Recognition of the DMP19 C-terminal domain by a helical minibinder

The surface covered by the binder was built from helices and adjoining loops, with a hydrophobic patch bordered by amide and charged side chains. It belonged to the DNA mimic protein DMP19 C-terminal domain-containing protein from Flavobacteriia.

Target sequence: MSSTEIALLLNDDAEKITRIGEIIGKKISKKDDFRNLNNCEKTFIYLDVLEHNVTNGGFIQFFFNSSGQFAHEIFHAYMEIKAEKTIEILTEAIHLFPEIPVPKNLRIRQEILMEKDSNIDLWDALDTEFYKCEDDIIKLTLKFVRENLSQFD

Starting minibinder, 91 residues: MTERERELEYFQALGDNAREIPPRDFGRIELEAARFLRKLPEEEREPFLRALARITARVPGADVAEDYKGFLSEEQQEQLRRFYEEAVREQ

Co-folded model of the target and the binder:
């Protein structure tokens, strides 16, 4: 039985997510370096990255930090688990940037956020909408893991 | 008291009371910190880097030096990294 299969036996769905993230995290030697991960592991990590950043400091923190370089990869991860409301929220968040794609360069992204001070209320509204969907993401993520179990250690 | 001195005191108070920062305010505080760093002469930054470290110690797994590297010299990045590690240990 794989470590991921054992994690799925836990009683609490949030604990399952945490344990699976720890298993995948052992393969990450440096922050934001996902080269040792397969596509399913990357999908899981991209979801985890956004969930942690928005929970801890909102979309502003997500885009301000190095994690914002993955904005479009994260968008595709939510598409893969069919998180329809979150896709709408992410579409609106991405469109607060003047051009698509959202810049991968940290400094350029930070300068855009600093110039757009008038968007604070828009970011707050997106954060509020994101918080309403928290329990659906856990279920969709676990469904994705079960459907692709052979790809997890 | 100058505007810069008042602003530094604001961040120092945030660092002193970091446990009380609502999670949703953290992104806005990061933007304010970045704007403040742009105003600070390099020789005046150390007290602010201490405050920033204490504010960010609330965020598990943060790489604060990497996130602010565009505003800091390599020496200041290492200094911030050390202050962050200290702040995490003091929690």
């Amino acid at each position: 039985m794989s470590s991921t299969e054992i994690a799925l036996l836990l009683n609490d769905d949030a604990e399952k997510i945490t344990r699976i993230g720890e298993i995948i995290g052992k393969k990450i030697s440096k922050k934001d370096d996902f080269r040792n991960l397969n596509n399913c592991e990357k999908t899981f990590i991209y979801l985890d990255v956004l969930e942690h950043n928005v929970t801890n400091g909102g979309f502003i923190q997500f885009f301000f930090n190095s994690s914002g370089q993955f904005a479009h990869e994260i968008f595709h991860a939510y598409m893969e688990i069919k998180a329809e409301k979150t896709i709408e929220i992410l579409t609106e968040a991405i469109h607060l940037f003047p051009e698509i794609p959202v810049p991968k360069n940290l400094r350029i992204r930070q300068e855009i956020l600093m110039e757009k001070d008038s968007n604070i209320d828009l970011w707050d509204a997106l954060d509020t909408e994101f918080y309403k969907c928290e329990d659906d993401i856990i279920k969709l993520t676990l469904k994705f893991v079960r459907e692709n179990l052979s790809q997890f250690d | 008291m100058t505007e810069r001195e008042r602003e530094l005191e604001y961040f120092q108070a945030l660092g002193d009371n970091a446990r009380e920062i609502p999670p949703r305010d953290f992104g806005r505080i990061e933007l304010e910190a970045a704007r403040f760093l742009r105003k600070l002469p390099e020789e005046e930054r150390e007290p602010f880097l201490r405050a920033l470290a204490r504010i960010t110690a609330r965020v598990p797994g943060a790489d604060v030096a990497e996130d602010y590297k565009g505003f800091l010299s390599e020496e200041q990045q290492e200094q911030l990294r050390r202050f962050y590690e200290e702040a995490v240990r003091e929690q």

The binder met this surface with its second and fourth helices. Each step mutated the parent sequence, meaning the best design up to that point. Structures and outcomes alike were computed rather than measured, with each effect judged by comparing how a structure prediction model rated the interfaces.

The first step, F26M, changed a helix 2 residue whose ring lay against target Q61. The mutation was predicted to strengthen binding and was kept. The methionine only grazed target N56, G57 and Q61, while binder K69 gained a contact with target L106. A flexible chain may have suited this polar spot better than a ring, although the local contacts did not explain the gain.

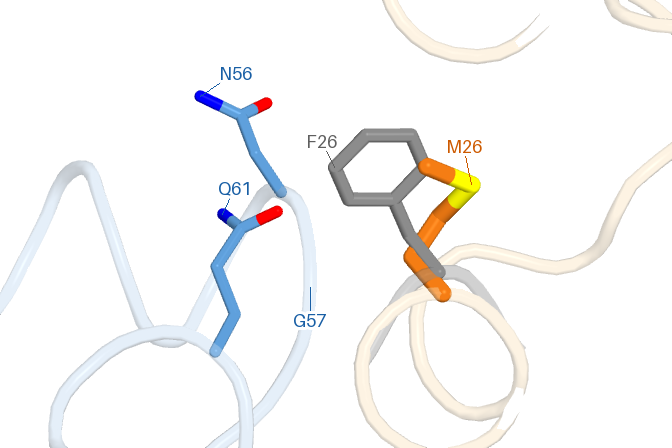
F26M beside target N56, G57 and Q61, with the old side chain gray, the new one orange and target residues blue. Only one of the repeated predictions is pictured each time, with dashes for its possible hydrogen bonds; a bond that most other predictions lack is treated as absent in the text.

Step 2 made V59R/D67N. The loop residue V59 had rested on target N56. D67, in helix 4, had touched target N65 and hydrogen-bonded to the backbone of target S66, while its own backbone bonded to target Q110. The modelled interface deteriorated, and the pair was dropped. R59 and N67 formed hydrogen bonds to target Q61 and N65, respectively, but the bond to target S66 was gone. The new bonds apparently did not repay what was lost.

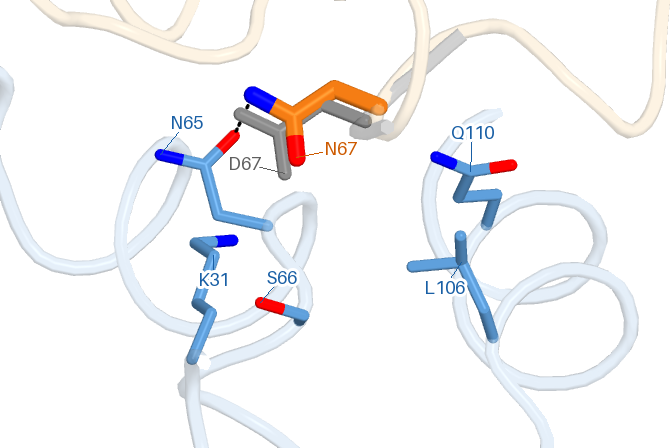
D67N with target N65, S66 and Q110.

Step 3, V59R/D67N/L80F, altered the same two contact residues along with a helix 5 leucine that made no lasting contact with the target. A predicted loss left the parent sequence in place. F80 stayed off the interface, R59 lay against target Q61, and N67 met target F64 and N65. Several other contacts disappeared, including a hydrogen bond from binder R24 to target T128, which may have contributed.

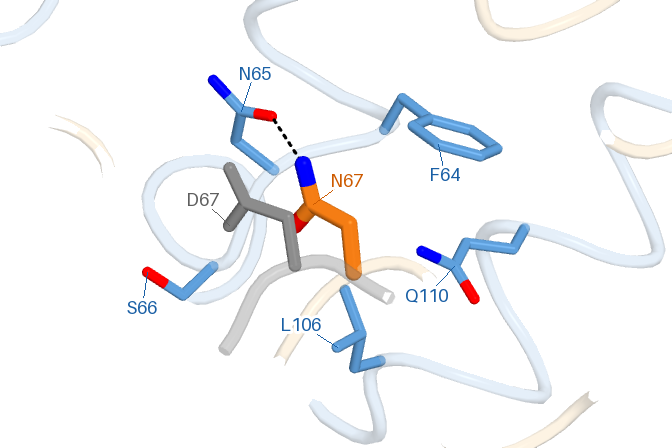
D67N among target F64, N65, S66 and Q110.

In step 4, V59R/D67N/Y68F, the pair was joined by removal of the hydroxyl from a helix 4 tyrosine that leaned on target F64. The set was predicted to weaken binding and was discarded. F68 still met target F64, R59 touched target N56, and N67 retained the aspartate's contacts. Suspicion fell on the pair shared by these three steps, though the contacts showed no clear cause.

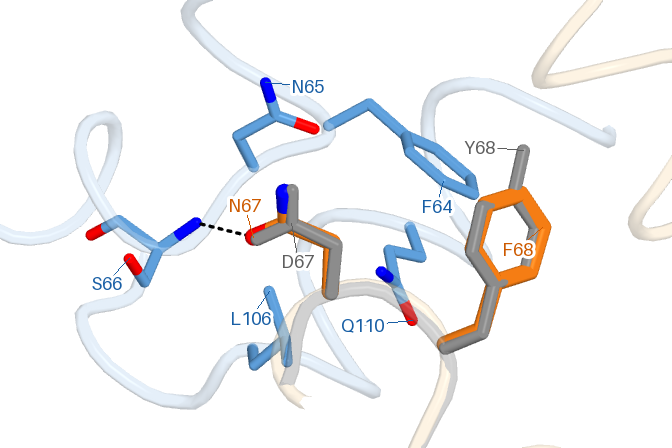
D67N and Y68F with target F64, N65, S66 and Q110.

Step 5 introduced Y10R/E30L. Y10, in helix 1, had no regular target partner, whereas E30, in helix 2, lay against target Q61 and F64. The modelled interface improved, and both mutations were carried forward. L30 touched the same two residues, R10 made no stable contact, and binder R38 slipped off target M114. Removing a charge beside an aromatic ring plausibly helped, since carboxylates are costly to strip of water, but neither mutation was tested alone.

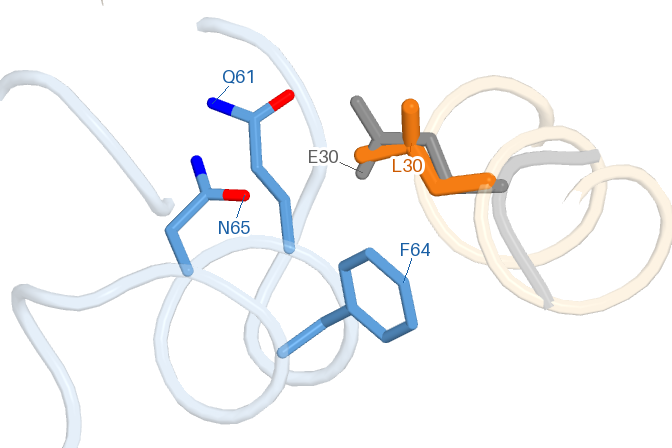
E30L beside target Q61, F64 and N65.

Step 6 applied D67N by itself, replacing the aspartate that contacted target N65, S66 and Q110. Predicted binding was essentially unchanged, so the parent sequence kept D67. The similarly shaped asparagine preserved those contacts and added a hydrogen bond to target N65. This made V59R the likelier burden in the earlier combinations, although the parent sequence had since changed.

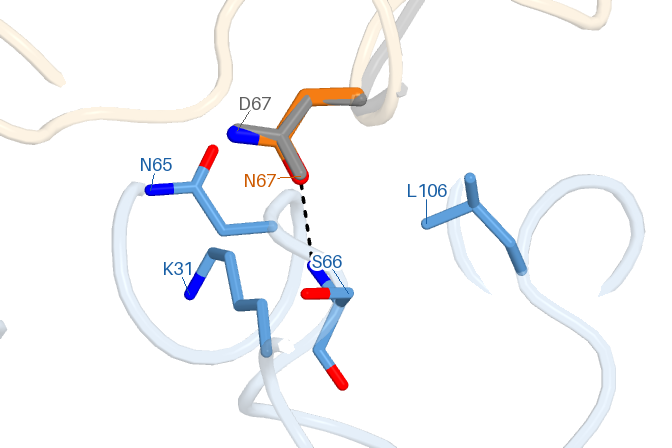
D67N with target K31, N65, S66 and L106.

Step 7 combined L30Q/G61Y/D67N. L30 had rested on target Q61 and F64, G61 in helix 4 had no consistent partner, and D67 still met target N65, S66 and Q110. The result was a predicted gain, and all three mutations entered the parent sequence. Q30 stayed against target F64 and hydrogen-bonded to target Q61. N67 also reached target F64, bonding to target N65 and keeping its backbone bond to target Q110. Y61 made no lasting contact, but binder R24 gained contacts with target Y131 and the backbone of target D124. Neutral amides may suit this border because they can cover a ring while bonding to its polar neighbours, though the gain belonged to the set as a whole.

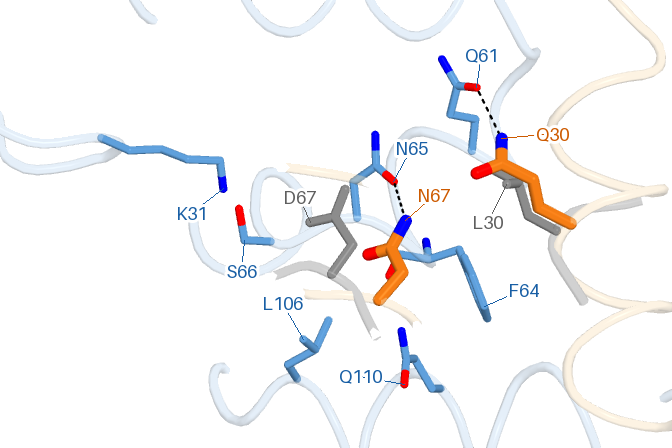
L30Q and D67N with target Q61, F64, N65 and Q110.

Step 8, L31M, changed the helix 2 leucine seated in the hydrophobic patch of target I60, F64, L113 and M114. The modelled interface neither improved nor deteriorated appreciably, and leucine was retained. Methionine reached the same residues, suggesting that the patch could accept another nonpolar chain of similar volume.

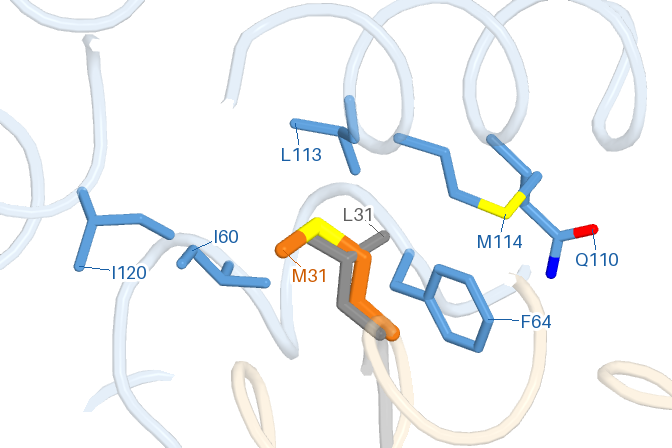
L31M against target I60, F64, L113 and M114.

Step 9 made L31Y/R38F/F71R. Besides the leucine on the patch, it replaced R38, which formed a salt bridge with target E111 and touched target M114, and F71, which met that methionine from helix 4. The predicted loss was large, and the set was rejected. The binder could not be placed reliably, so no new contacts could be read. Crowding the patch, removing a salt bridge and bringing a charge to a nonpolar contact were all possible causes.

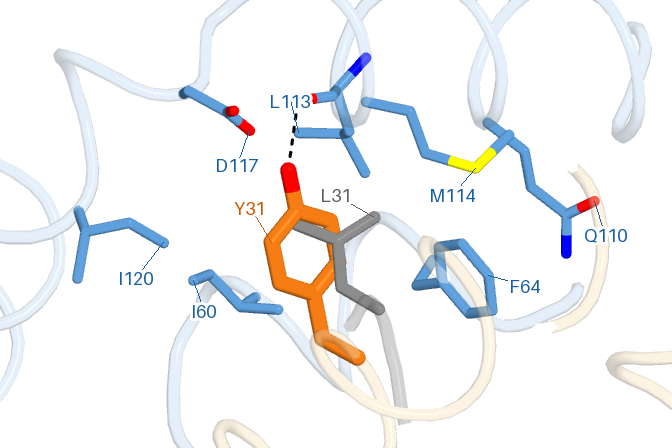
L31Y with target I60, F64, L113 and M114.

In step 10 the mutations were G27V/L31V/E66Y. G27 had made a backbone-to-backbone hydrogen bond with target G57, and L31 had covered the patch. E66, in helix 4, had paired with target K31 and touched target L106, close to the like charge of target D32. Binding was predicted to weaken greatly, and none was kept. No dependable arrangement of the complex emerged. A branched side chain at binder position 27 might have held the backbones apart, while a shorter one at 31 might have underfilled the patch.

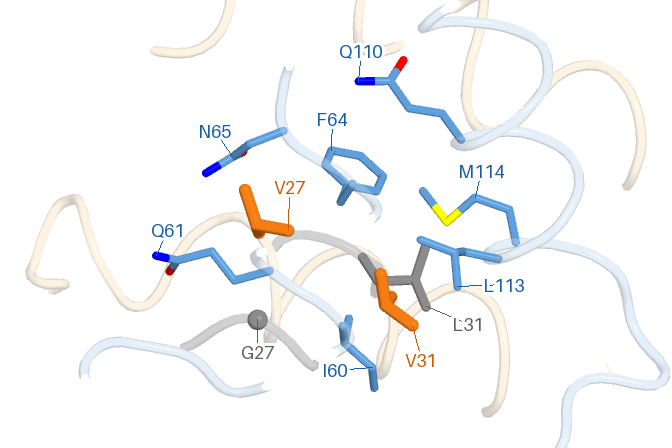
G27V and L31V with target I60, Q61, F64 and M114.

Step 11, N67F, put a ring in place of the amide that touched target F64 and hydrogen-bonded to target N65. The modelled interface deteriorated sharply, and asparagine stayed. F67 lay against target I60 and F64 in a shifted binding position, without the bonds to target N65 and Q110. Binder R24 and Q30 also lost their hydrogen bonds, although binder R28 gained a salt bridge to target D124. The ring seemed to find hydrophobic company at the expense of the alignment of the whole interface.

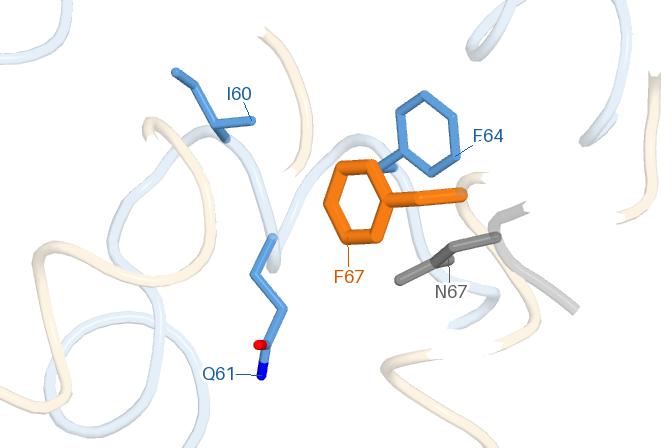
N67F near target I60, Q61 and F64, with the old binder laid onto the new pose.

Step 12 was N17F/M26L/T56Y. M26 had brushed target N56, G57 and Q61, while N17 in helix 1 and T56 in helix 3 had no persistent target contacts. A large predicted loss followed, and the parent sequence stood. L26 merely grazed target N56, and neither new aromatic residue engaged the target. The bond from binder Q30 to target Q61 and the salt bridge from binder E66 to target K31 both vanished. The effect may have been indirect, as contacts at the mutated sites hardly accounted for it.

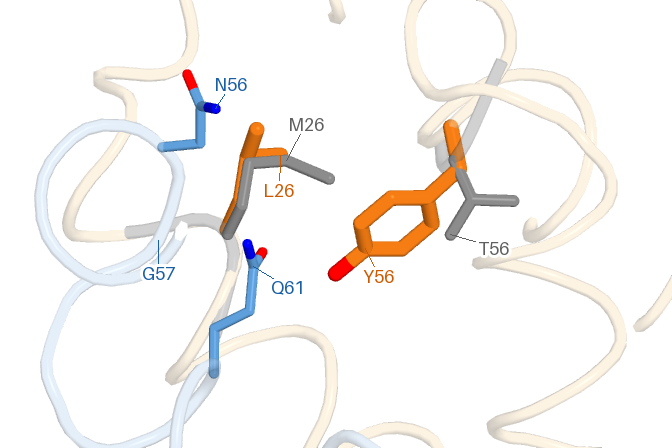
M26L and T56Y with target N56, G57 and Q61.

Step 13 rearranged charges through R24E/E66R/N67D. R24, in helix 2, had hydrogen-bonded to target T128 and the backbone of target D124 while lying on target Y131. E66 had paired with target K31, and N67 had bonded to target N65. These mutations were predicted to weaken binding markedly and were not adopted. E24 made only glancing contacts, and D67 lacked the bond to target N65. R66 formed a salt bridge with target D32 and a hydrogen bond with target S66, but sat near the positive target K31. Reversing that charge probably traded one repulsion for another, while glutamate could not replace the reach and hydrogen-bond donors of R24.

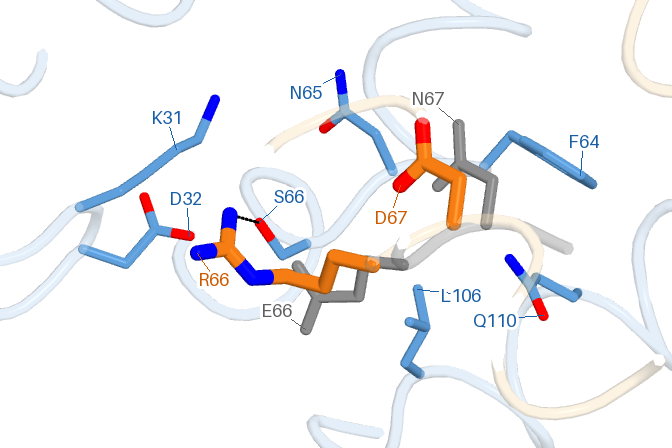
E66R and N67D with target K31, D32, N65 and S66.

Step 14 isolated N67D, restoring the starting residue where asparagine had met target F64, N65 and Q110. The modelled interface deteriorated, so N67 remained. Aspartate kept the same neighbours but lost the hydrogen bond to target N65, and binder R24 released the backbone of target D124. Since the opposite exchange had been neutral in step 6, the amide's advantage apparently depended on its setting, perhaps on binder Q30 or Y61. The loss was smaller than in step 13, implicating one or both charge reversals there as well.

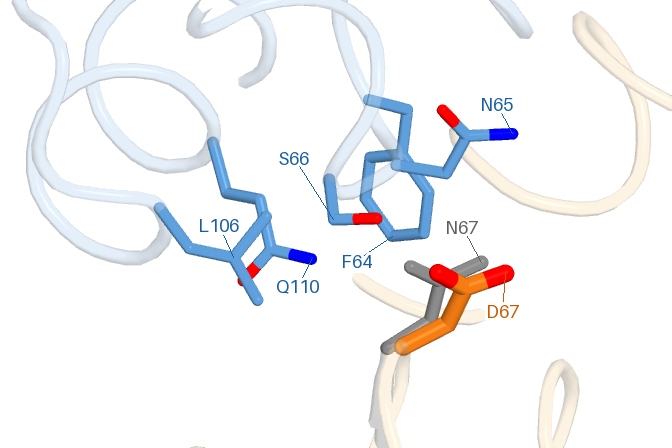
N67D among target F64, N65, S66 and Q110.

Step 15, R24S/R28D/L31F, ran along one face of helix 2. R24 had engaged target D124, T128 and Y131, R28 had rested on target I120, and L31 had occupied the patch. The outcome was a severe predicted loss, and the set was dropped. With no trustworthy placement of the binder, the causes could only be inferred. Serine was probably too short for the arginine's bonds, aspartate brought negative charge toward an acidic target helix, and phenylalanine may have been too bulky.

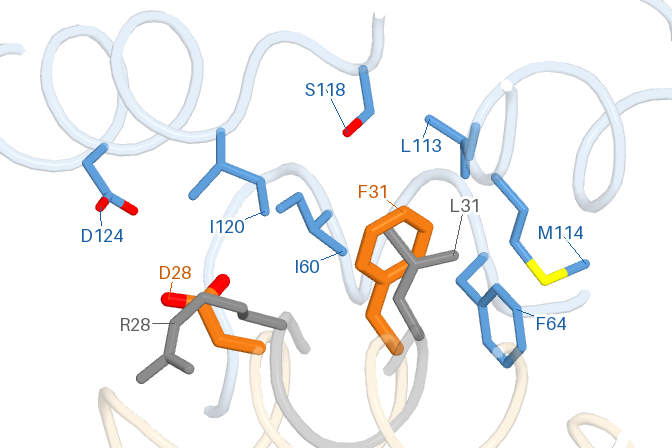
R28D and L31F with target I60, F64, M114, I120 and D124.

Step 16 introduced R35H/D63R/K69E. R35, in helix 2, had formed a salt bridge with target D117 and both touched target M114 and bonded to its backbone. In helix 4, D63 had paired with target K31 and touched target N65, while K69 by then had no regular partner. Binding was predicted to weaken, and the parent sequence was unchanged. H35 still touched target M114 and hydrogen-bonded to target D117, and R63 stayed against target N65. Both salt bridges were gone, however, as were the hydrogen bonds of binder R24, which together offered a likely explanation.

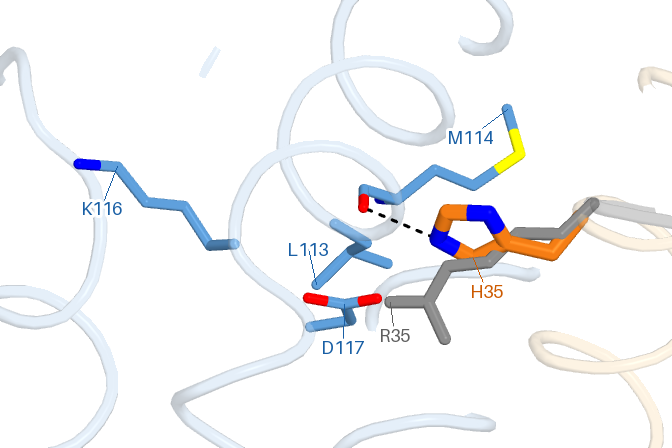
R35H beside target L113, M114, K116 and D117.

Step 17 made M26T/R28F/E66Y. M26 had lightly touched target N56, G57 and Q61, R28 had lain on target I120, and E66 had paired with target K31. The modelled interface deteriorated greatly, and the mutations were set aside. F28 spread across target I60, I120, W123 and D124, T26 remained in slight contact, and Y66 touched target K31 without a salt bridge. The backbone bond from binder G27 to target G57 was lost, as was that from binder R24 to target D124. Broader packing apparently could not compensate for these specific polar interactions.

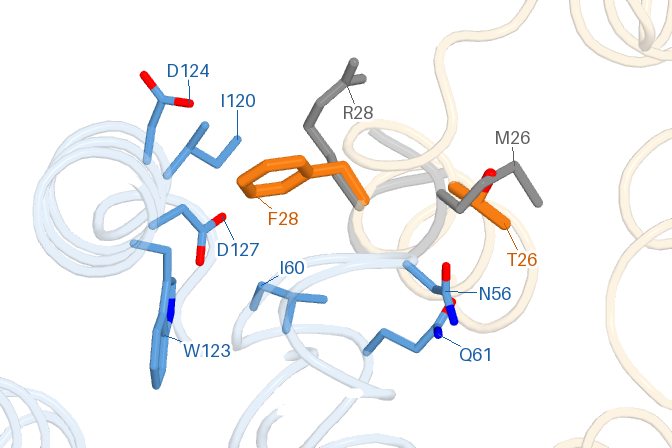
M26T and R28F with target N56, I60, I120, W123 and D124.

Step 18, L31G/K69N, removed the side chain that met target I60, F64, L113 and M114 and replaced a lysine with no stable contact. It was predicted to weaken binding drastically and was not kept. The binder's position on the target became uncertain. L31G was the more plausible cause, though it was not isolated, because glycine would leave the patch uncovered and tends to destabilize helices.

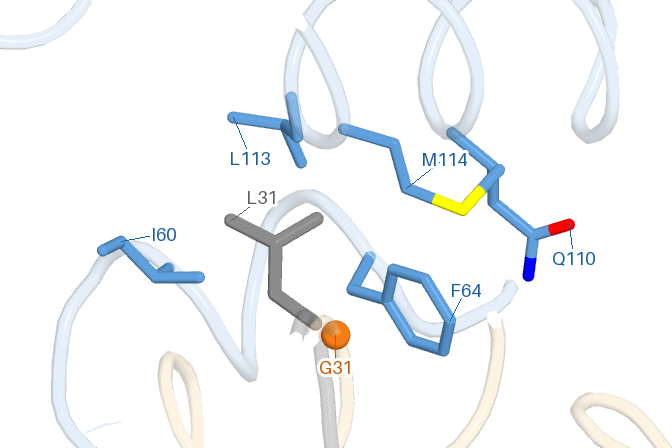
L31G with target I60, F64, L113 and M114.

The best design overall was the one formed in step 7. It differed from the start by Y10R/F26M/E30Q/G61Y/D67N, and its interface was modelled with confidence and represented a large predicted gain.

Final sequence: MTERERELERFQALGDNAREIPPRDMGRIQLEAARFLRKLPEEEREPFLRALARITARVPYADVAENYKGFLSEEQQEQLRRFYEEAVREQ

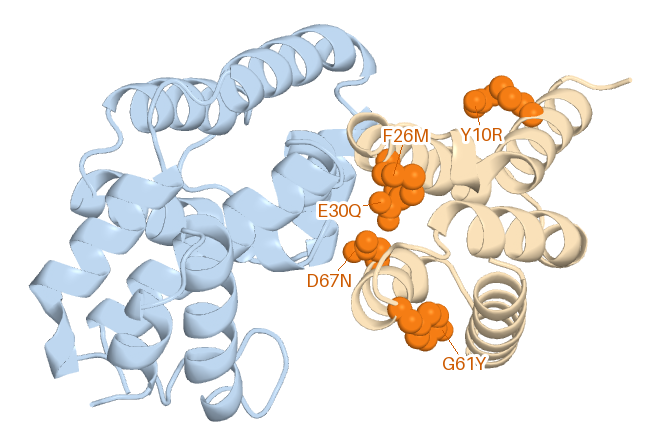
The whole final complex, with the target pale blue, the binder pale orange and side chains that differ from the start as orange spheres.

The predictions favored a binder that covered the patch of target I60, F64, L113 and M114 with leucine or methionine at position 31, flanked by binder A34, Y68 and F71. At the polar border they favored neutral amides, with binder Q30 and N67 lying on target F64 and bonding to target Q61 and N65. Methionine was preferred to phenylalanine at binder position 26, and glycine at 27 bonded to the target backbone. Around the rim, the favored design directed R24 toward target D124, T128 and Y131, R28 toward target I120, R35 and R38 toward target D117 and E111, and the acidic D63 and E66 toward target K31. Binder R10 and Y61 had no demonstrated role of their own.

The predictions disfavored phenylalanine at binder position 67 and, in the final setting, aspartate. On the less direct evidence of combined mutations, they also argued against small or aromatic residues at 31, valine at 27, arginine at 59, and removal or reversal of the rim charges.